An arginine on a β-strand, with several histidines around it, marked the site at which a nanobody was modelled against a fibronectin type-III domain of human receptor-type tyrosine-protein phosphatase C. Every structure and outcome described here reflects how a prediction model saw the interface, and none came from an experiment.

The target sequence was: PPSQVWNMTVSMTSDNSMHVKCRPPRDRNGPHERYHLEVEAGNTLVRNESHKNCDFRVKDLQYSTDYTFKAYFHNGDYPGEPFILHHSTSYNS

The starting nanobody, of 117 residues, was: QVQLVESGGGLVQSGDSLRLSCTASGRTSGLLLMGWYRQAPGKRRELVADISSTGSIIYADSVKGRFTISRDNTKDTVYLQMNSLKPEDTAVYYCNAFNFSERRSYWGKGTQVTVSS

This is the structural model for those sequences.
């Protein structure tokens, strides 16, 4: 399986939007590369995205809400362990 | 468990087209990513194309402009339209799917595509 992604960051791009980035795993260990992002509010999955680069623009989140961002690499055969960060949205201004 | 069944392979001439399809059955909720890989004799298996449930697509450089991947989420089916086929496209084509809720990948048994000069 691939190693974990690293240097993951989550930053606000608006009161209810986030920019999620990470760096590729050191060991991809497979034929393909896809980055997956799972976004949860509490225990509820609210977004599930898959891109060729670890660069996600998450829009239209609920305001004043705590979210969990889980990013991981998939090499075609196996997913890597998720890197997990928490971040909250702001008030609706 | 998820089962993947490919169809559409065959023998064609250079310049011809083929359309591959792959249908997933079983516990198909959570299929995030579906796609196609190929393996020619003596070569490593390589990505051809994949497509996410929300429509994000990756193509290998060698097939861009010639192949088109599409997906019907209501039928859990992925398609590969292969145009302008070349002898170097000769390979066994494997369907692949990733189920995010199980965190598990599945592979089909493969379908042979042979392109003669």
């Amino acid at each position: 399986p691939p190693s974990q992604v690293w240097n993951m960051t989550v930053s606000m791009t608006s009161d209810n939007s986030m920019h999620v980035k990470c760096r590729p795993p050191r060991d991809r260990n497979g034929p393909h590369e896809r980055y997956h992002l799972e976004v949860e509010a509490g225990n509820t999955l609210v977004r599930n995205e898959s891109h060729k680069n670890c660069d996600f623009r998450v829009k239209d989140l609920q305001y004043s809400t705590d979210y969990t961002f889980k990013a991981y690499f998939h090499n075609g055969d196996y997913p890597g362990e998720p890197f997990i960060l928490h971040h909250s949205t702001s008030y609706n201004s | 468990q998820v089962q993947l069944v490919e169809s559409g392979g065959g023998l064609v001439q250079s310049g011809d087209s083929l359309r591959l399809s792959c249908t997933a059955s079983g516990r198909t909720s959570g299929l995030l990513l579906m796609g196609w890989y190929r393996q020619a004799p003596g070569k490593r298996r390589e990505l051809v194309a994949d497509i996410s449930s929300t429509g994000s697509i990756i193509y290998a450089d060698s097939v861009k402009g010639r192949f088109t991947i599409s997906r019907d989420n209501t039928k859990d089916t992925v398609y590969l339209q292969m145009n302008s086929l070349k002898p170097e496209d000769t390979a066994v084509y494997y369907c692949n799917a990733f189920n995010f809720s199980e965190r598990r990948s599945y592979w089909g048994k493969g379908t042979q595509v042979t392109v003669s000069s």

Residues were numbered sequentially along each chain, not by an antibody scheme. The target's arginine, Arg34, formed a salt bridge with binder Asp50 and hydrogen bonds with binder Ser56, both in CDR2, while the binder's Leu33 and Ile58 lay against it. Framework residues Tyr37 and Leu47 met target His32. CDR1 reached the strand surface around target His36 and Asn48, and CDR3 extended over target Tyr72, His74 and the loop beyond. Each variant was compared with the parent sequence, meaning the best design at that point.

## Variant 1: Leu32Phe

The CDR1 replacement Leu32Phe ranked far worse than the starting design and was discarded. The leucine had rested on target His36, Asn48 and Ser50. Phenylalanine kept the hydrophobic character in a larger, flatter form, but the variant could not be placed reliably on the target, so no new contacts were available to explain the loss.

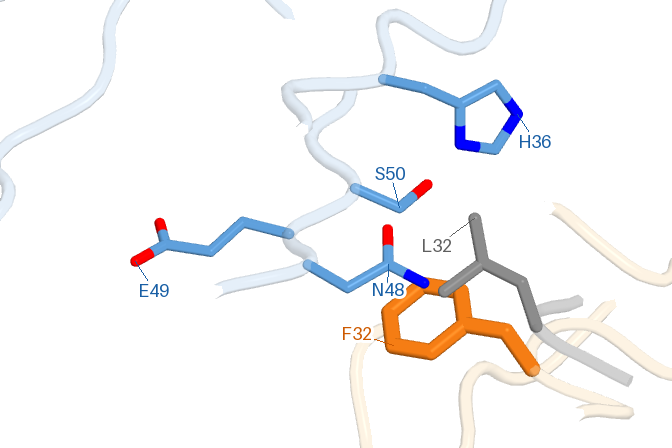
Leu32Phe is shown beside target His36, Asn48, Glu49 and Ser50, with the old side chain gray, the new one orange and target residues blue. Dashes in these pictures mark polar contacts in a single prediction; the discussion ignores those that don't recur across predictions.

## Variant 2: Leu33Met and Ser52Arg

With Leu33Met and Ser52Arg, predicted affinity decreased sharply, and neither was kept. Binder Leu33 had lain against target Arg34, while Ser52 only grazed that arginine and target Ser50. No dependable binding geometry emerged. A new positive charge near Arg34 may have been repelled, although its effect could not be separated from that of the more flexible methionine.

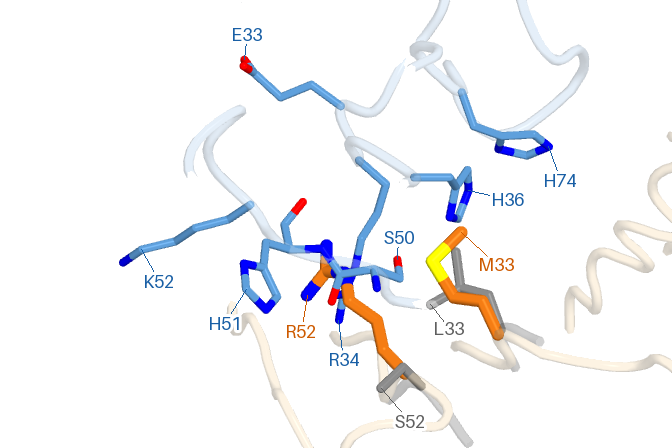
Leu33Met and Ser52Arg are laid onto the parent's pose near target Arg34, His36 and Ser50.

## Variant 3: Leu32Phe and Phe100Ser

Leu32Phe combined with Phe100Ser was superior by the score and became the parent sequence. Phe32 retained the leucine's contacts with target His36, Asn48 and Ser50 and also reached Glu49. In CDR3, Phe100 had covered target Leu45 and Asn48, whereas Ser100 formed a hydrogen bond to Asn48.

Since Leu32Phe alone had ranked far worse, the serine evidently made the difference when Phe32 was present. Both positions met target Asn48, which suggested room for one aromatic ring there but not two. Phe100Ser was never examined beside the original leucine.

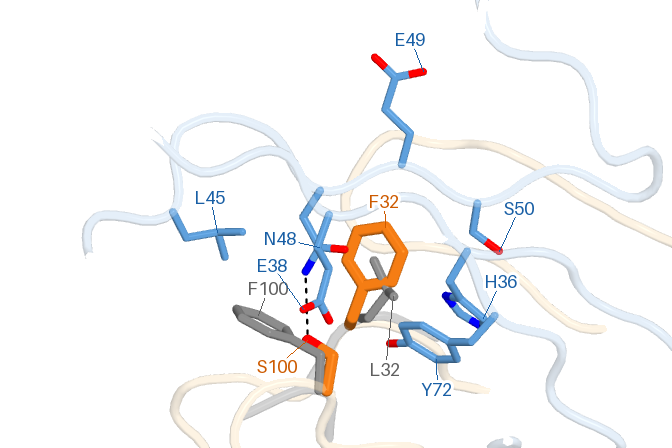
Leu32Phe and Phe100Ser are shown with target His36, Leu45, Asn48, Glu49 and Ser50.

## Variant 4: Phe32Ser

Phe32Ser ranked worse, so phenylalanine stayed. Where the ring had spread across target His36 and the strand from Asn48 to Ser50, serine only brushed His36 and Asn48. Elsewhere, binder Tyr37 lost contact with target Pro31, and binder Asn96 and Ser105 lost their hydrogen bonds to the backbone of target Gly76 and Asp77. Bulk at position 32 may therefore have helped to seat the whole nanobody.

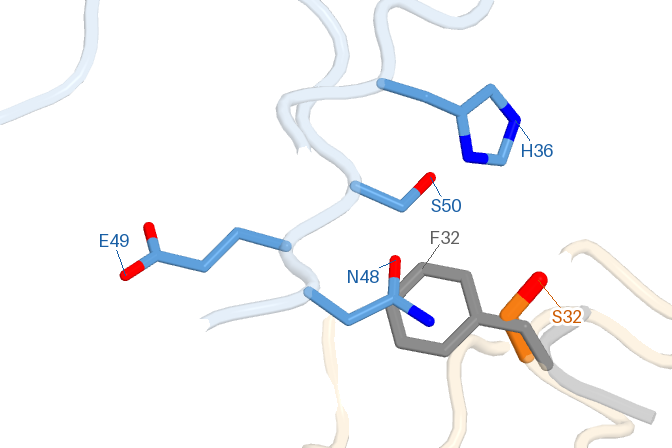
Phe32Ser appears opposite target His36, Asn48, Glu49 and Ser50.

## Variant 5: Arg103Phe

Arg103Phe, in CDR3, was expected to hurt greatly and was rejected. In the parent sequence, the arginine leaned on target Pro79 and hydrogen-bonded to the backbone of Gly80. A phenyl ring can sit against proline but cannot donate that bond, a plausible cost that remained an inference because the variant's placement was uncertain.

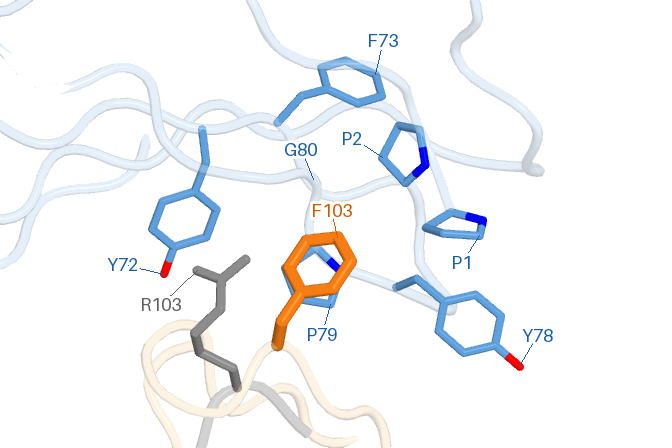
Arg103Phe is overlaid on the parent's pose near target Tyr72, Pro79 and Gly80.

## Variant 6: Phe32Val and Arg103Tyr

The pair Phe32Val and Arg103Tyr was far inferior by the score and was dropped. Valine offered less surface than the ring that had covered target His36 and the neighbouring strand, and a rigid tyrosine may have been unable to reproduce the arginine's bond to target Gly80. Without a trustworthy model of the complex, neither replacement could be singled out.

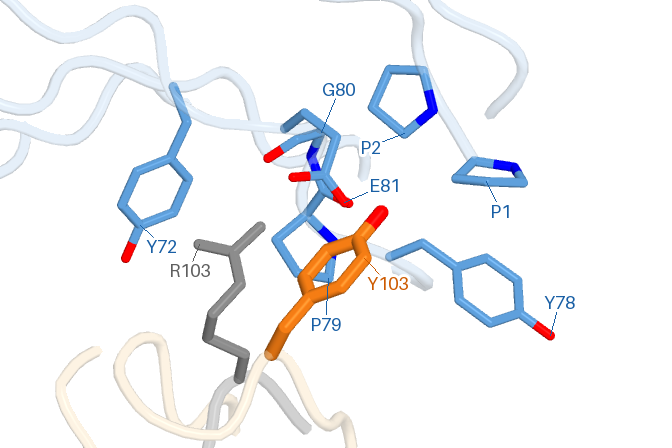
Arg103Tyr is superimposed on the parent's pose beside target Tyr72, Pro79 and Gly80.

## Variant 7: Ser56Thr and Ile58Tyr

Ser56Thr with Ile58Tyr ranked much worse, leaving the parent sequence unchanged. Ser56 had hydrogen-bonded to target Arg34 and the backbone of Ser50, and Ile58 had fitted against target His32, Arg34 and Lys52. Both replacements added volume around the arginine and may have crowded it, but the prediction settled on no clear arrangement.

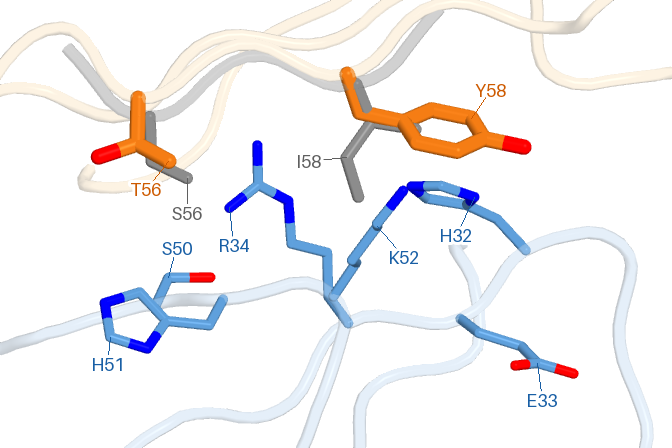
Ser56Thr and Ile58Tyr are laid onto the parent's pose with target His32, Arg34, Ser50 and Lys52.

## Variant 8: Asp50Asn

Asp50Asn caused a large decrease in predicted affinity, and the aspartate was retained. It had made a salt bridge with target Arg34 and a hydrogen bond with target His32, whereas the variant had no reliable bound position. Asparagine is nearly the same size and can still form hydrogen bonds, so this single replacement pointed to the negative charge as the important property.

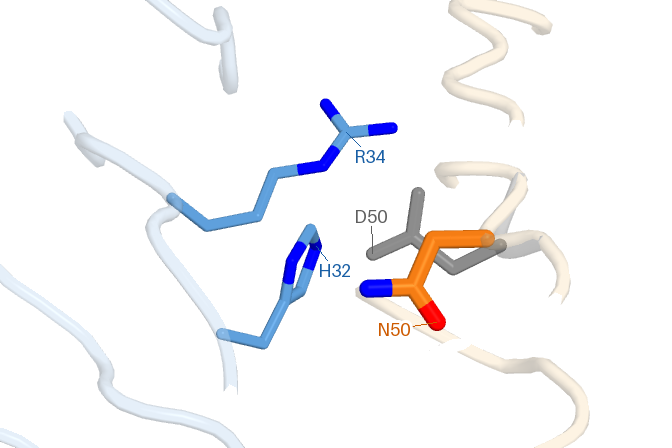
Asp50Asn is overlaid on the parent's pose next to target His32 and Arg34.

## Variant 9: Ser52Glu and Ser105His

Together, Ser52Glu and Ser105His were expected to hurt severely and were not adopted. Ser52 had made only marginal contact with target Arg34, but Ser105 had hydrogen-bonded to target His74 and the backbone of Asp77. Histidine may have been too large for that spot, and a glutamate near the arginine did not rescue the pair. The new contacts were unresolved.

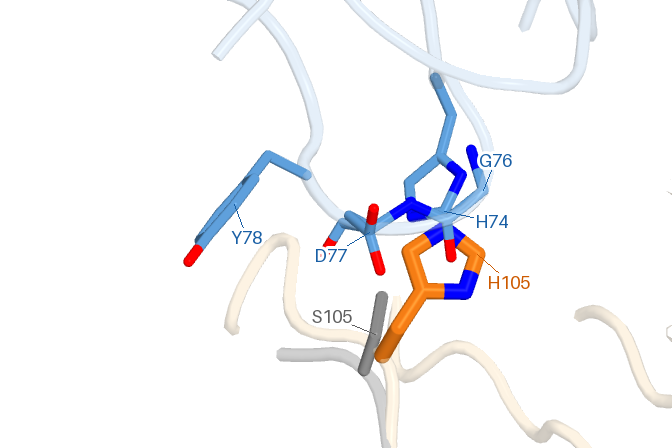
Ser105His is set onto the parent's pose among target His74, Gly76, Asp77 and Tyr78.

## Variant 10: Phe32Asp and Asp50Leu

The variant carrying Phe32Asp and Asp50Leu ranked far worse and was set aside. It exchanged the ring over target His36 for a small acid and removed the binder's salt-bridge partner for target Arg34. Although no credible complex was obtained, the result agreed with the earlier losses on shrinking position 32 and neutralizing position 50.

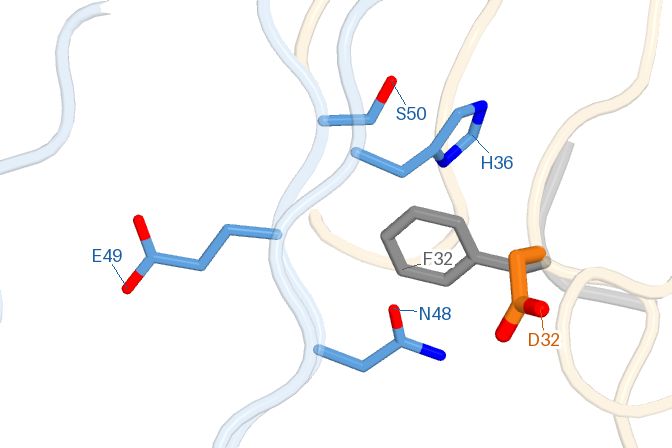
Phe32Asp is placed on the parent's pose facing target His36, Asn48, Glu49 and Ser50.

## Variant 11: Ser52Asn and Thr54Asp

Ser52Asn and Thr54Asp, both in CDR2, were far inferior by the score and were not carried forward. The original residues had only skimmed target Arg34 and Asn48, respectively, yet the variant could not be positioned with confidence. Such light contacts did not explain so large a loss.

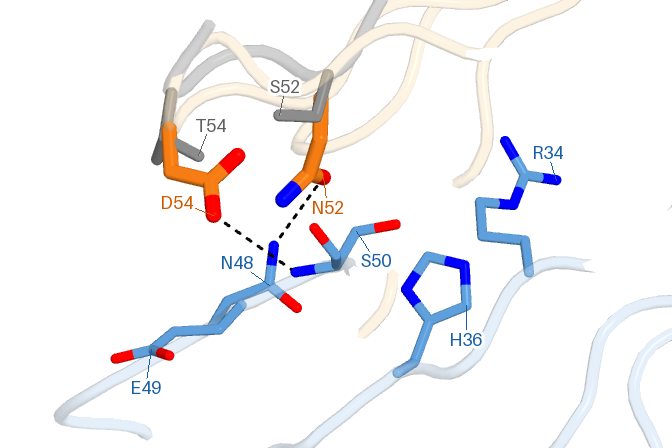
Ser52Asn and Thr54Asp are shown near target Arg34, Asn48 and Ser50.

## Variant 12: Ser56Tyr

Predicted affinity decreased steeply with Ser56Tyr, which was rejected. Serine had engaged target Arg34 through both its main chain and its side chain, and had also bonded to the backbone of target Ser50. Tyrosine carries its hydroxyl much farther out and probably could not sustain this short-range network, though its own contacts remained uncertain.

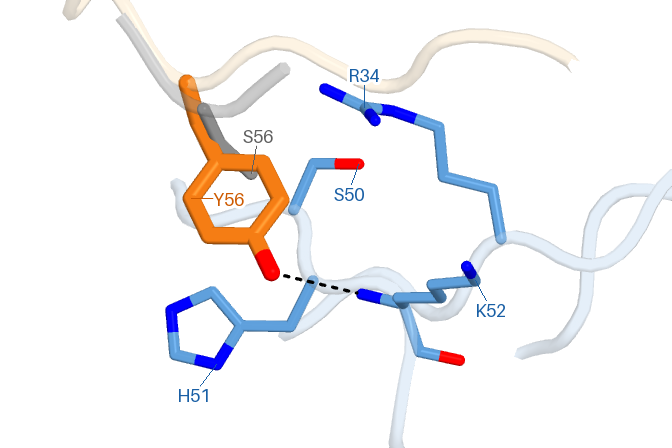
Ser56Tyr appears with target Arg34, Ser50, His51 and Lys52.

## Variant 13: Ser52Thr and Ser56Asn

Predicted affinity increased with Ser52Thr and Ser56Asn, and both entered the parent sequence. Asn56 preserved the main-chain and side-chain hydrogen bonds to target Arg34 but gave up the bond to the backbone of target Ser50. Thr52 remained peripheral, lightly touching target Ser50 as well as Arg34.

The bond to target Ser50 thus appeared dispensable when a compact polar residue still held the arginine. The contacts did not reveal the source of the gain, and neither replacement was tested alone.

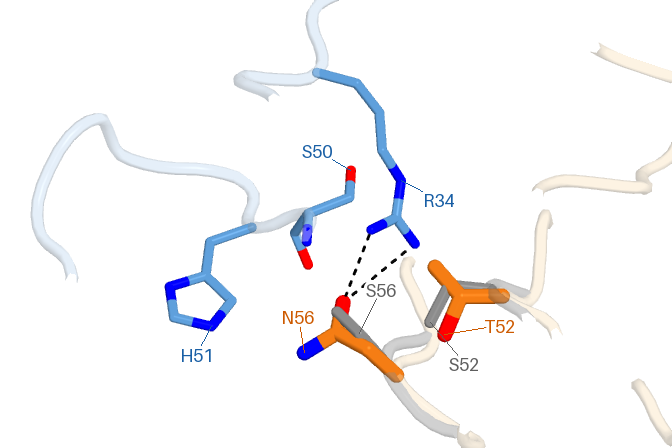
Ser52Thr and Ser56Asn are shown beside target Arg34, Ser50 and His51.

## Variant 14: Ser105Thr

The conservative replacement Ser105Thr ranked better and was carried forward. Threonine kept the serine's hydrogen bonds to target His74 and the backbone of Asp77, along with its close fit against Asp77. It also packed against His74, and binder Arg103 gained a contact with target Pro82. The added methyl group probably improved the fit while leaving the hydroxyl free to do the same work.

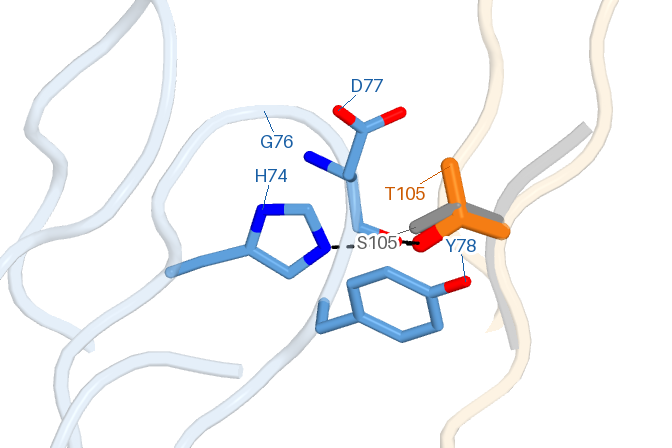
Ser105Thr is shown among target His74, Gly76, Asp77 and Tyr78.

## Variant 15: Asn56Tyr and Ile57Phe

Asn56Tyr with Ile57Phe was inferior by the score and was discarded. Tyr56 lay against target Ser50 and His51 instead of hydrogen-bonding to Arg34, and Phe57 made no consistent contact where isoleucine had grazed that arginine. Binder Tyr37 and Ile58 also lost their contacts with target Pro31 and His32, respectively. Taken with Ser56Tyr, this suggested that aromatic packing at position 56 was a poor exchange for polar bonds to Arg34.

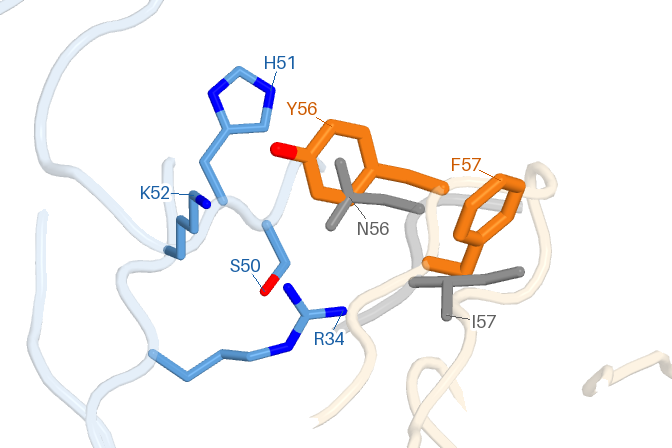
Asn56Tyr and Ile57Phe appear near target Arg34, Ser50, His51 and Lys52.

## Variant 16: Phe32Tyr and Leu33Thr

The adjacent replacements Phe32Tyr and Leu33Thr ranked far worse, and the parent sequence stood. Tyr32 still covered target His36, Asn48 and Ser50 and added hydrogen bonds to the backbone of the latter two, although it no longer packed against Glu49. Thr33 made only glancing contact with target Arg34 and His36. Losing the leucine's support of the arginine may have outweighed the new bonds, but burying the tyrosine hydroxyl could also have carried a cost.

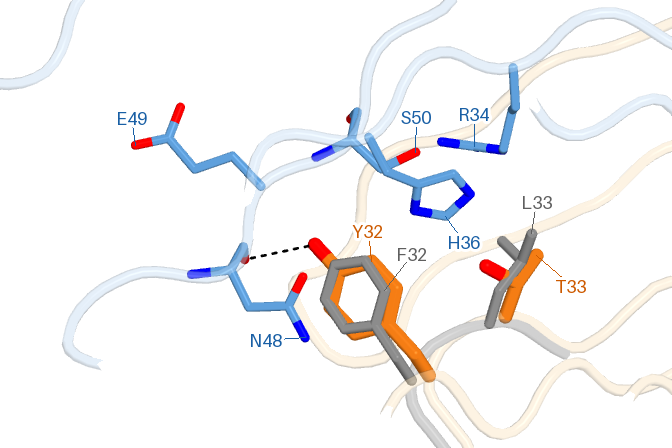
Phe32Tyr and Leu33Thr are shown with target Arg34, His36, Asn48 and Ser50.

## Variant 17: Ile58Leu and Arg103Trp

Ile58Leu and Arg103Trp were expected to hurt substantially and were not kept. Ile58 had rested on target His32, Arg34 and Lys52, while Arg103 had contacted target Pro79 and Pro82 and bonded to the backbone of Gly80. The variant gave no convincing pose. Its loss matched those of the other aromatics at position 103, though the altered branching at position 58 may have contributed.

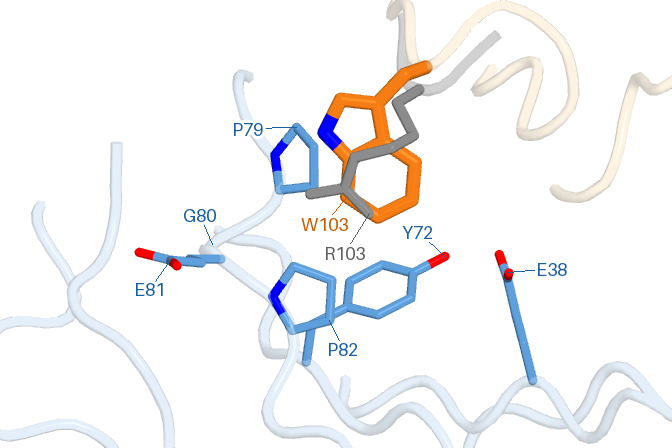
Arg103Trp is shown beside target Tyr72, Pro79, Gly80 and Pro82.

## Variant 18: Phe98Tyr and Arg103Asn

With Phe98Tyr and Arg103Asn, predicted affinity decreased greatly, and both were rejected. Phe98 had nestled among target His36, Tyr72, His74 and Pro79, where an added hydroxyl might not have fitted. Asparagine may also have been too short to reach target Gly80 as the arginine had. The modelled complex was too uncertain to distinguish these explanations.

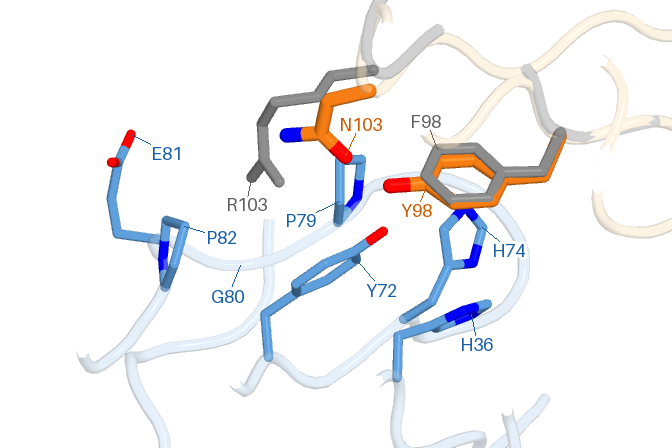
Phe98Tyr and Arg103Asn are laid onto the parent's pose with target His36, Tyr72, His74, Pro79 and Gly80.

## The resulting design and the target's preferences

The best design overall was variant 14, which carried Leu32Phe, Ser52Thr, Ser56Asn, Phe100Ser and Ser105Thr. It ranked far better than the starting nanobody, and its interface was predicted with confidence.

Its sequence was: QVQLVESGGGLVQSGDSLRLSCTASGRTSGLFLMGWYRQAPGKRRELVADITSTGNIIYADSVKGRFTISRDNTKDTVYLQMNSLKPEDTAVYYCNAFNSSERRTYWGKGTQVTVSS

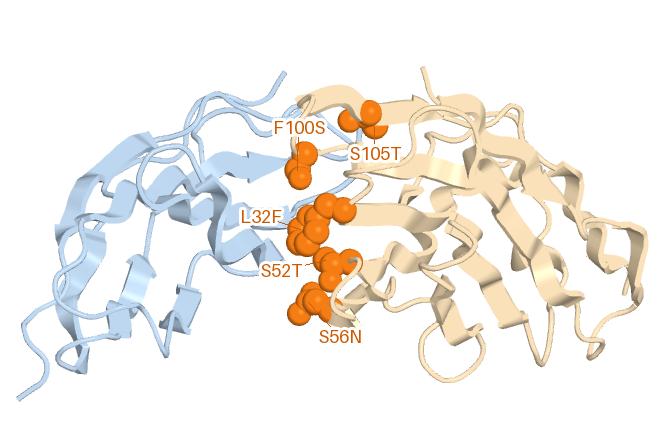
The whole final complex is shown with the target pale blue, the binder pale orange and the side chains that differ from the start as orange spheres.

Around target Arg34, the predictions favored a negative charge at binder position 50 and a compact hydrogen-bonding residue at 56, best represented by Asn56 together with Thr52. The aliphatic Leu33 and Ile58 flanked the arginine, although each was changed only alongside another residue. Over target His36 and Asn48, the preferred combination was phenylalanine at binder position 32 with a small polar serine at 100.

Along the target segment from Tyr72 to Pro82, the predictions favored a binder with Phe98 among the rings, a long hydrogen-bond donor in Arg103, and Thr105 supplying both a hydroxyl and a little packing. Binder Tyr37, Leu47, Asn96 and Trp107 also made contacts but were never varied.

The changes to avoid, on this computed evidence, were neutralizing Asp50, shrinking Phe32, placing phenylalanine at both 32 and 100, and introducing aromatic rings at 56 or 103. New charges at the lightly contacting positions 52 and 54 also warranted caution, since every paired replacement that included one ranked far worse.